# Exploring a minibinder's interface with a lytic transglycosylase domain

The target is a lytic transglycosylase domain-containing protein from Enterobacterales.

Target sequence: MMFKTLVTAFLITSAISSTSYAAKQNCASDAEAEYSVPVGLLSVMSAQEVSRPKDTFYGPMRLYKGVIPFAASGIGATENEIKTNPCQNYRGAAWLLMNKFGGKDTKDIFTAVNVYYYGTHKKEFGPVTINIRKLYQGFR

Starting minibinder: QEKLNRKLTEDEQAIYIELFFEGRELSREEMEKFIKDKIKEYEKGGSEKAKKAVKFLKEVLAIYQKFSKETDGSPDDIMDKIYRYIQ

Backbone model:
Amino acid sequence: MMFKTLVTAFLITSAISSTSYAAKQNCASDAEAEYSVPVGLLSVMSAQEVSRPKDTFYGPMRLYKGVIPFAASGIGATENEIKTNPCQNYRGAAWLLMNKFGGKDTKDIFTAVNVYYYGTHKKEFGPVTINIRKLYQGFR
Amino acid sequence: QEKLNRKLTEDEQAIYIELFFEGRELSREEMEKFIKDKIKEYEKGGSEKAKKAVKFLKEVLAIYQKFSKETDGSPDDIMDKIYRYIQ
């Protein structure tokens, strides 16, 4: 009967979907590719040991709650997805870095990284930005 | 719910994000003063962009003063409520 054959083919497709775990673990690099962030930059940023209150900063990129509505609009996700889903968090951070913090308009991406951590009024690079630049450029 | 249902322009979003970032550790009174000081800063400019910024900041200030009286939350909570009210 036709149903047994279709079920077998459907199970094979389901097994292939279950083996895509590695692609899910690469959320940072996927977000970098999607929004033209320099390769590896989001991973270096995410690895920073920056103490942040959990009720104000969210996800692996420690997104400030005040910018989350703009990231949600930018990537077409919900605010809750950005707060709770690591891949959407990376996508939101990438979009903000490039589209709101000046990343696509600067010759020096670390200017946008400095806005990410310190806002637009800090003219000099803060300690987090300096460390990210050293790590990123030292391993390239 | 009473809302303005107005989409912020790119320039308005930039100003609003600036207020959030720079005001995140201020008291309610300090935040109100910060908004007033930004208005004065932009009023020194004569460009159309500066005039539009003043108009937007005055709108935010008026709503901030209203919601500050109605809400027990932090300045961040008030500013989030303003965003929801405008959008």

All structures here are computed, and every verdict on binding is a prediction from a modelled interface rather than a measurement.

## The target's Glu79, Phe70 and Lys100

The starting design serves as the template, the best design so far, against which each mutant is compared. In its fourth helix, Arg84 forms a salt bridge with the target's Glu79. True or false: the substitution R84M is predicted to favor binding.

Result: False; it is predicted to disfavor binding. The mutant has no reliable modelled placement on the target. Methionine is long and flexible but uncharged, so the missing attraction to Glu79 is the likely cause.

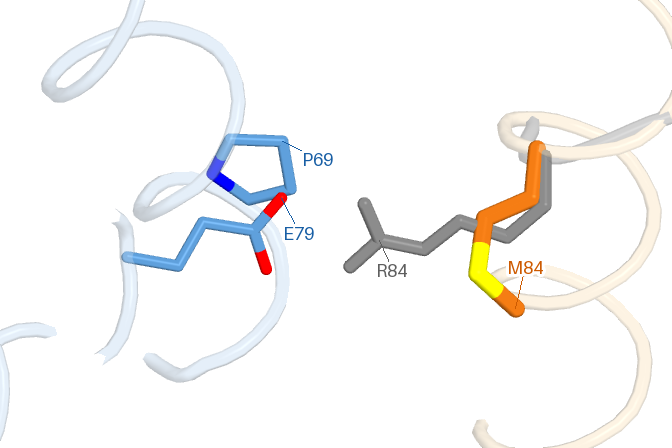
R84M overlaid on the template's pose near the target's Pro69 and Glu79, with the old side chain gray, the new one orange and target residues blue. Each close-up shows one of several predicted models, with close polar atoms joined by dashes; the discussion ignores those that don't recur across predictions.

Ile17, in the binder's first helix, rests against the target's Phe70 and Lys100. Will I17Q let the binder engage more strongly in the model?

Result: No, less strongly. How the mutant docks becomes uncertain. A polar amide is probably a poor partner for an aromatic ring and the hydrocarbon stem of a lysine.

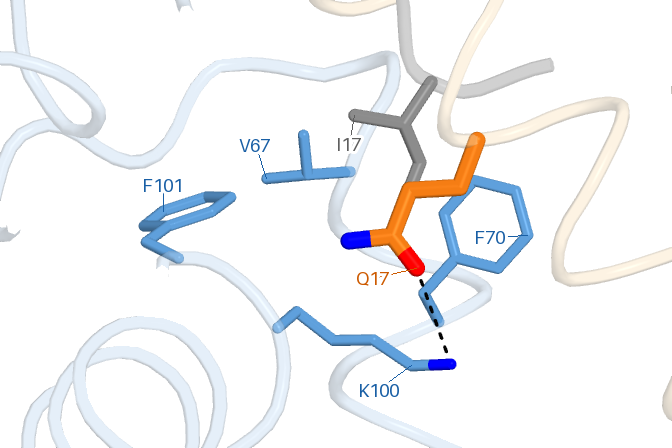
I17Q with the target's Val67, Phe70, Lys100 and Phe101.

One turn earlier, the binder's Gln13 touches the target's Phe70 and hydrogen-bonds to Lys100. Would Q13Y be a predicted step backward?

Result: Yes, predicted binding worsens. No convincing complex emerges. Tyrosine can form hydrogen bonds too, but its rigid ring may keep the hydroxyl from reaching where the amide does.

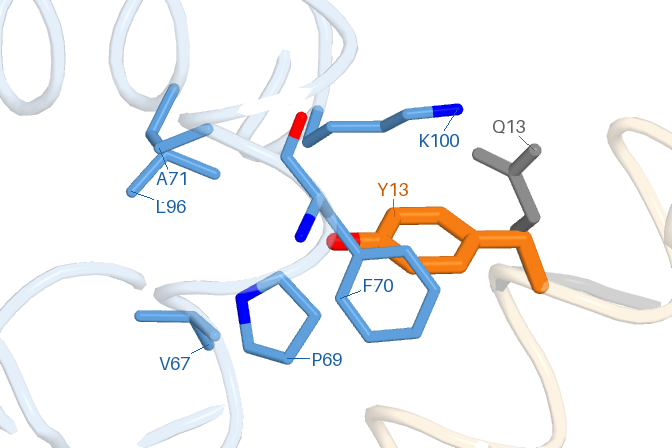
Q13Y overlaid on the template's pose near the target's Pro69, Phe70 and Lys100.

## A binder loop and the helical contact surface

The binder's Gly46 lies in a loop and has no consistent contact with the target. Does G46N enhance predicted binding?

Result: No, it is essentially unaltered, and the template stays. Asn46 also remains out of contact. Asparagine tolerates many of the backbone shapes glycine adopts, which may make the exchange easy.

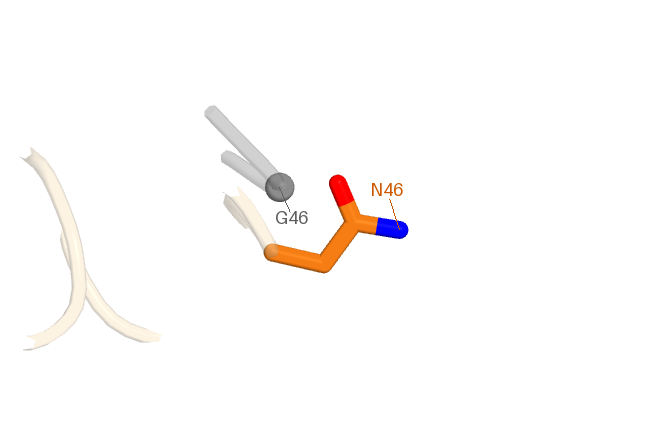
G46N, with no target residue near enough to draw.

R84L places leucine where the binder's arginine pairs with the target's Glu79. Is this mutant a stronger binder in the model?

Result: No, it is predicted to be weaker. Its position on the target is unresolved. Leucine suits a helix but, like methionine, offers a carboxylate no partner, again suggesting that the charge matters.

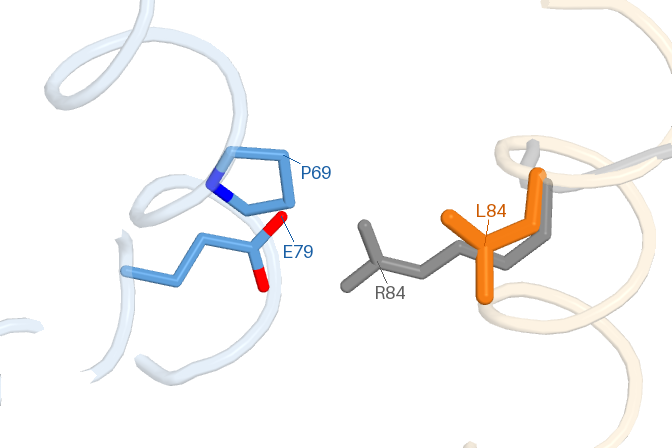
R84L overlaid on the template's pose near the target's Pro69 and Glu79.

Next door, the binder's Tyr83 lies against the target's Pro69 and Phe70. True or false: Y83A is expected to favor binding.

Result: False; it is expected to disfavor binding. The model cannot settle on a docked arrangement. Alanine's methyl group is probably too small to cover these nonpolar rings.

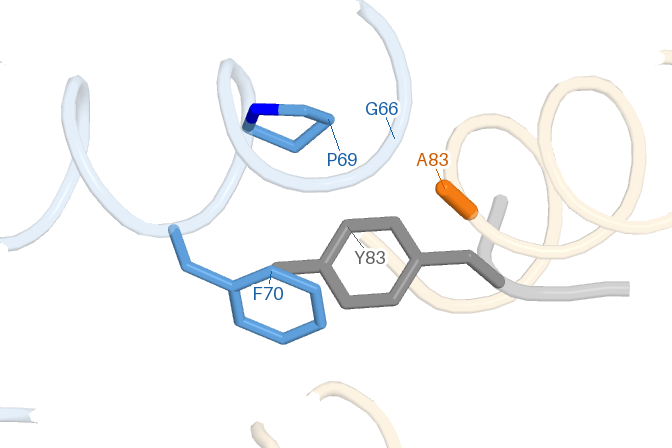
Y83A with the target's Gly66, Pro69 and Phe70.

R84P puts proline in place of the binder arginine that reaches the target's Glu79. Will the modelled binder engage more strongly?

Result: No, less strongly. The complex is again poorly defined. Proline cannot make the salt bridge, and its lack of a backbone NH may also unsettle the helix.

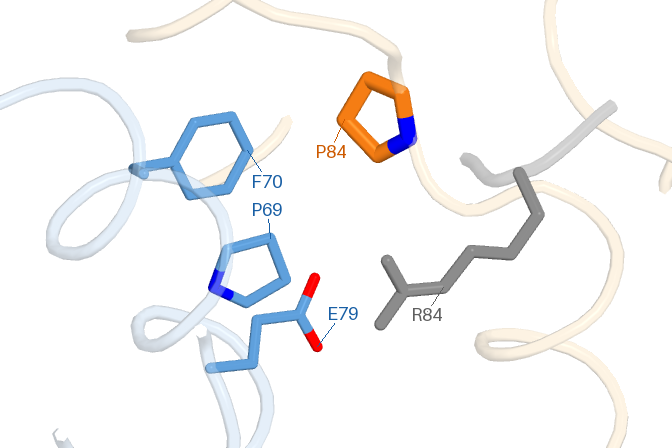
R84P overlaid on the template's pose near the target's Pro69, Phe70 and Glu79.

In the first helix, the binder's Phe21 nestles against the target's Tyr64, Phe101 and Gly119. Would F21N be a step backward in the prediction?

Result: Yes, predicted binding worsens. The mutant finds no dependable fit. Small, polar asparagine would likely leave this aromatic site underfilled.

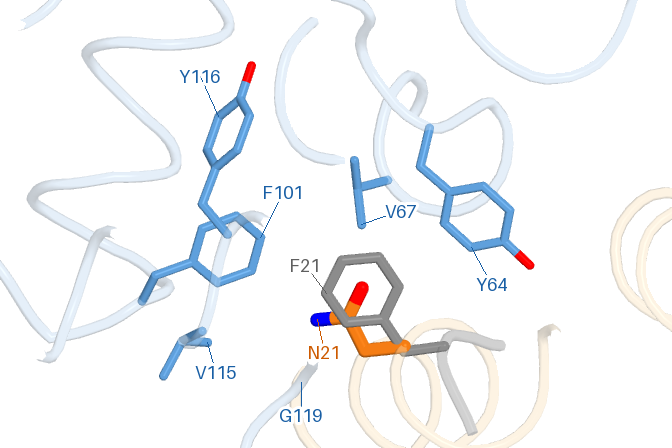
F21N with the target's Tyr64, Val67, Phe101 and Gly119.

Q13F replaces the binder glutamine that contacts the target's Phe70 and hydrogen-bonds to Lys100. Does it enhance computed binding?

Result: No, it reduces it. The docking is uncertain here too. Both aromatic replacements fare worse, suggesting that a slim hydrogen-bonding side chain suits position 13 better than a ring.

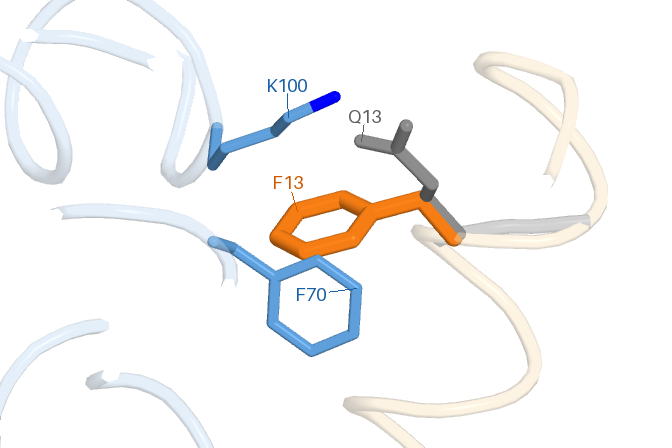
Q13F overlaid on the template's pose near the target's Phe70 and Lys100.

The binder's neighboring Ala14 makes no sustained contact with the target. Is the A14D mutant predicted to be a stronger binder?

Result: Yes, stronger, and it becomes the template. Asp14 forms a salt bridge with the target's Lys100, while the binder's Arg24 gains a hydrogen bond to the backbone of the target's Tyr117. Supplying an acid within reach of the lysine plausibly explains the gain.

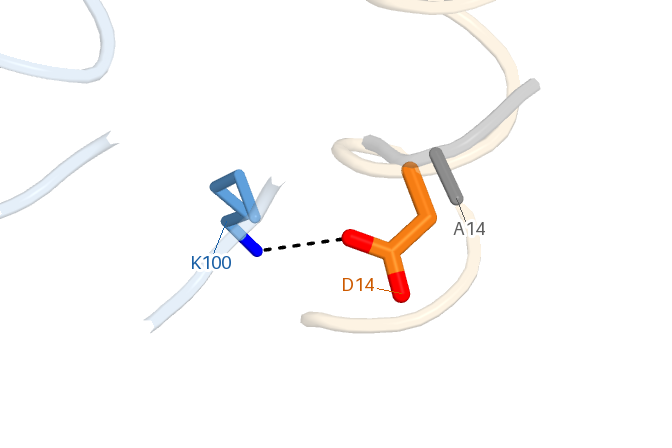
A14D with the target's Lys100.

## The target's His121 loop and the patch around Phe70

In this template, first-helix Glu22 leans on the target's Gly119 and His121 and hydrogen-bonds to Thr120 and His121, including their backbone. True or false: E22D is predicted to favor binding.

Result: False; predicted binding is about the same, so Glu22 stays. Asp22 preserves these interactions and also rests against Thr120. The shorter acid apparently does much the same job.

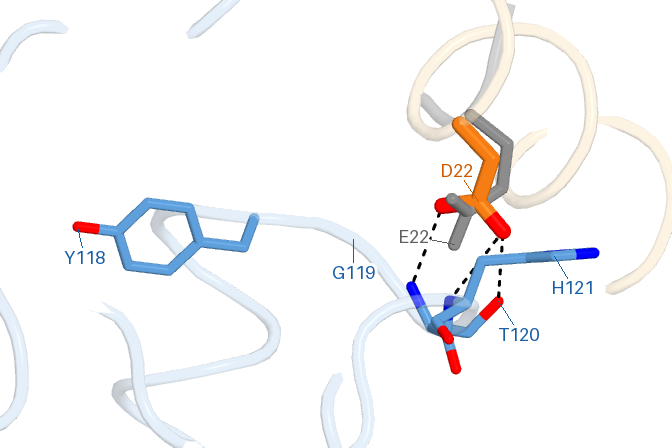
E22D with the target's Gly119, Thr120 and His121.

The binder's first-helix Glu10 forms a salt bridge with the target's Lys100, while Tyr83 covers Pro69 and Phe70. Will E10R and Y83V together make the modelled binder engage more strongly?

Result: No, less strongly. No trustworthy placement is found. Arginine may repel Lys100, and valine may be too short for the nonpolar patch, but their effects cannot be separated.

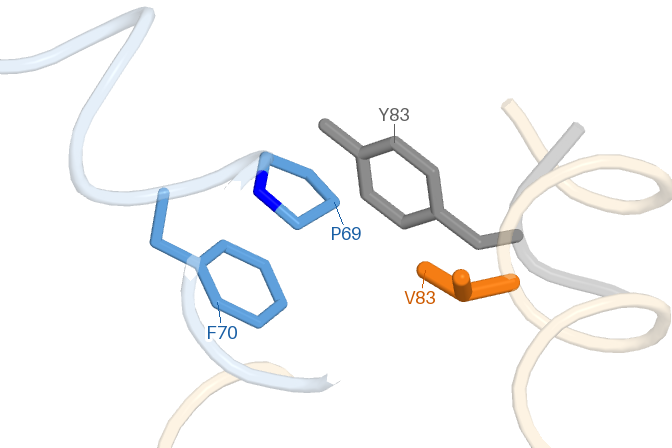
Y83V with the target's Pro69 and Phe70.

Y83L, on its own, exchanges the binder's ring against the target's Pro69 and Phe70 for leucine. Would this be a predicted step backward?

Result: No, a predicted step forward, and this mutant is the new template. Leu83 keeps both contacts, although the binder's Glu22 loses hydrogen bonding to the target's His121. The patch seems to need more nonpolar bulk than alanine offers without requiring a ring. The contacts alone do not explain why leucine beats tyrosine.

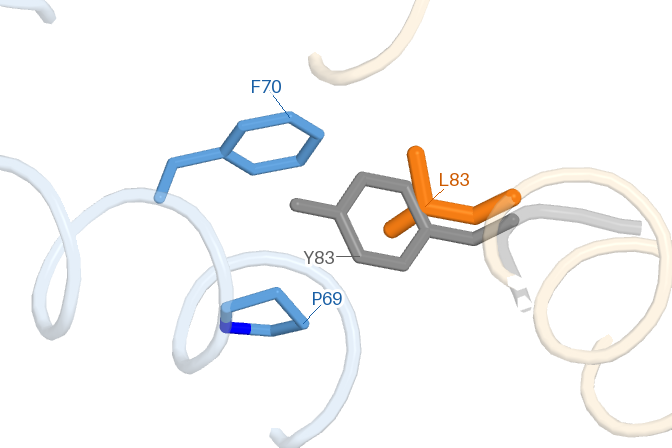
Y83L with the target's Pro69 and Phe70.

The binder's Ile17 touches the target's Phe70 and Lys100, and its fourth-helix Asp76 hydrogen-bonds to Tyr64 and rests against Lys65. Does combining I17G with D76N enhance predicted binding?

Result: No, it reduces it greatly. The mutant has no well-defined docking. Glycine removes a packing side chain and can loosen a helix, while asparagine removes a negative charge near a lysine. Either or both could be responsible.

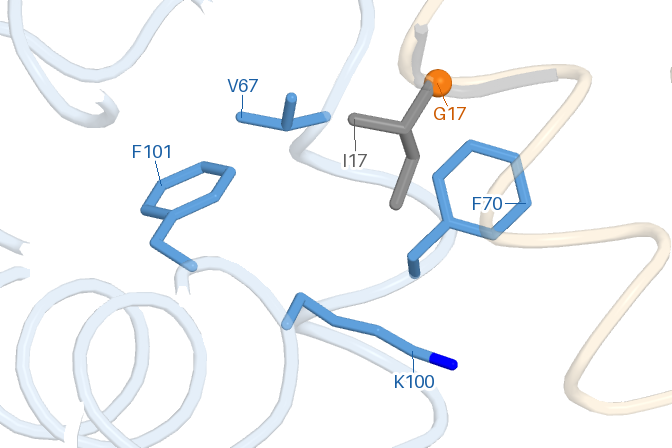
I17G overlaid on the template's pose near the target's Val67, Phe70, Lys100 and Phe101.

I17F enlarges the binder side chain that meets the target's Phe70 and Lys100. Is this mutant expected to be a stronger binder?

Result: No, it is expected to be weaker. Phe17 keeps those contacts and also reaches the target's Val67, Leu96 and Phe101. However, the binder's Glu10 loses its salt bridge to Lys100, and its Gln13 and Leu83 both lose touch with Phe70. The ring probably wedges its neighbors away, so a residue's extra contacts can cost the interface as a whole.

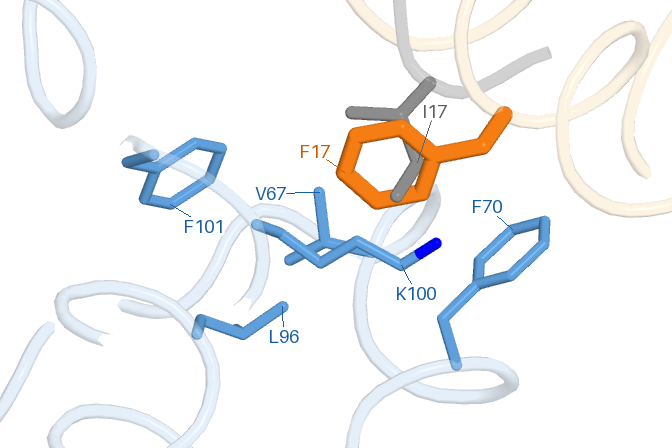
I17F with the target's Val67, Phe70, Leu96, Lys100 and Phe101.

The template's Glu22 now hydrogen-bonds to the target's Thr120 and lies against His121. True or false: E22V is predicted to favor binding.

Result: True, by a large predicted margin, and the mutant takes over as template. Val22 gives up the hydrogen bond but still touches His121. Nearby, the binder's Phe20 gains contact with the target's Phe70, Phe21 reaches Tyr118, and Glu25 hydrogen-bonds to His121. Since aspartate changed little, shortening alone seems insufficient. A compact, uncharged side chain may spare the cost of stripping water from an acid and let the helix sit closer.

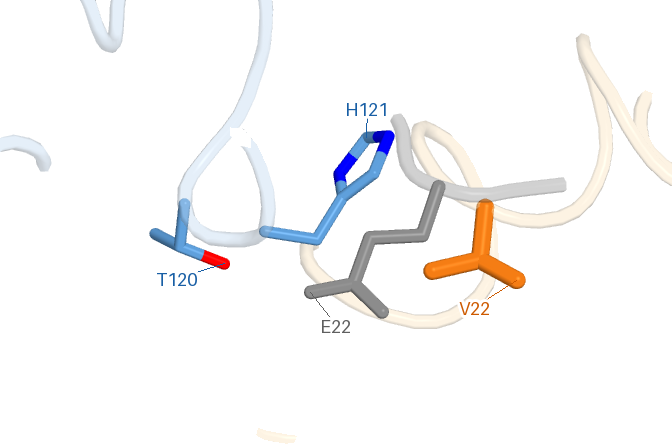
E22V with the target's Thr120 and His121.

## Charged residues around the rim

The binder's Glu10 pairs with the target's Lys100, while Leu26, in a binder loop, has no lasting target contact. Will E10N with L26T produce stronger predicted engagement?

Result: Yes, stronger, and both substitutions enter the template. Asn10 only grazes Lys100, and Thr26 stays out of contact. The binder's Arg24 now meets the target's Phe57, though it also approaches the like-charged Arg52. Asp14 may make the Glu10 salt bridge dispensable, but the contacts do not clearly explain the gain, and neither substitution can be credited alone.

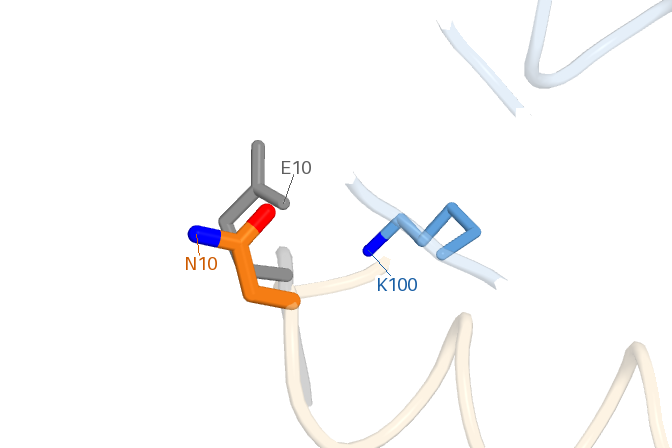
E10N with the target's Lys100.

The template's Arg84 still forms its salt bridge with the target's Glu79. Would R84Q be a step backward in the model?

Result: Yes, predicted binding worsens. Gln84 makes no stable target contact, and the binder's Glu25 loses its hydrogen bond to the target's His121. Even a polar replacement falls short, suggesting that arginine's charge and reach are what count.

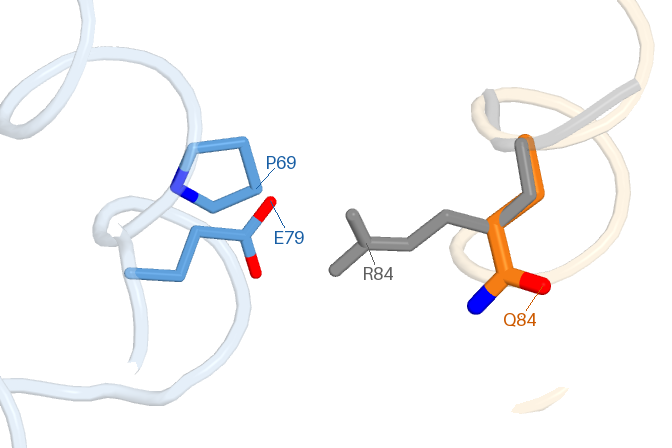
R84Q with the target's Pro69 and Glu79.

At the end of the first helix, the binder's Glu25 hydrogen-bonds to the target's His121 and forms a salt bridge with Lys122. Does E25D enhance computed binding?

Result: No, it is about the same, and the template is kept. Asp25 holds the hydrogen bond but loses the salt bridge. Contacts also lapse between the binder's Gln13, Phe21 and Arg24 and the target's Lys100, Tyr118 and Phe57, respectively. Why these losses cost so little is unclear.

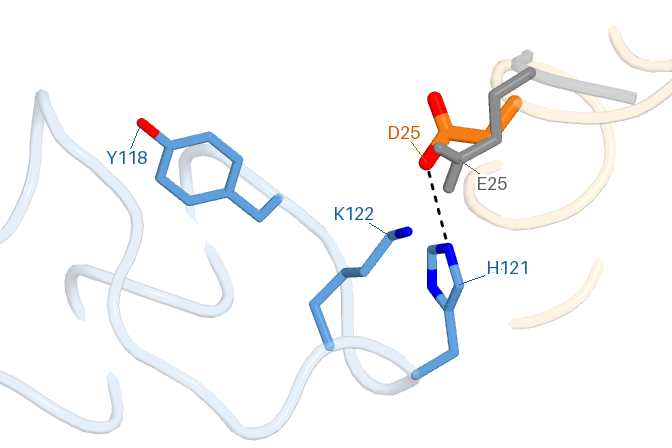
E25D with the target's Tyr118, His121 and Lys122.

## What this target wants from a binder

The best design overall carries E10N, A14D, E22V, L26T and Y83L. It has a confidently modelled interface and is predicted to bind far better than the starting design.

Final sequence: QEKLNRKLTNDEQDIYIELFFVGRETSREEMEKFIKDKIKEYEKGGSEKAKKAVKFLKEVLAIYQKFSKETDGSPDDIMDKILRYIQ

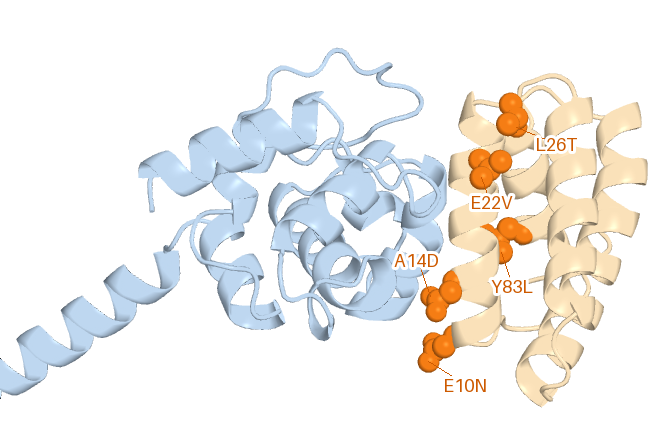
The whole final complex, with the target pale blue, the binder pale orange and side chains that differ from the start as orange spheres.

The predictions favor well-sized nonpolar side chains on the binder's first and fourth helices: isoleucine at 17 against the target's Phe70 and Lys100, phenylalanine at 21 among Tyr64, Phe101 and Tyr118, and leucine at 83 over Pro69 and Phe70. Beside the target's His121, they strongly prefer valine at 22 to an acid.

Around this core, they favor complementary polar groups: Gln13 and Asp14 for the target's Lys100, and Arg84 for its Glu79. Either acid serves at binder position 25. The binder's Tyr16, Phe20, Arg24, Asp76 and Asp77 also contact the target, but their individual contributions are untested. Asn10 and Thr26 are supported only as a pair.

The predictions argue against rings at binder positions 13 and 17, polar amides at 17 and 21, alanine at 83, and uncharged replacements at 84. They reward side chains that suit their own site while leaving their neighbors' contacts intact.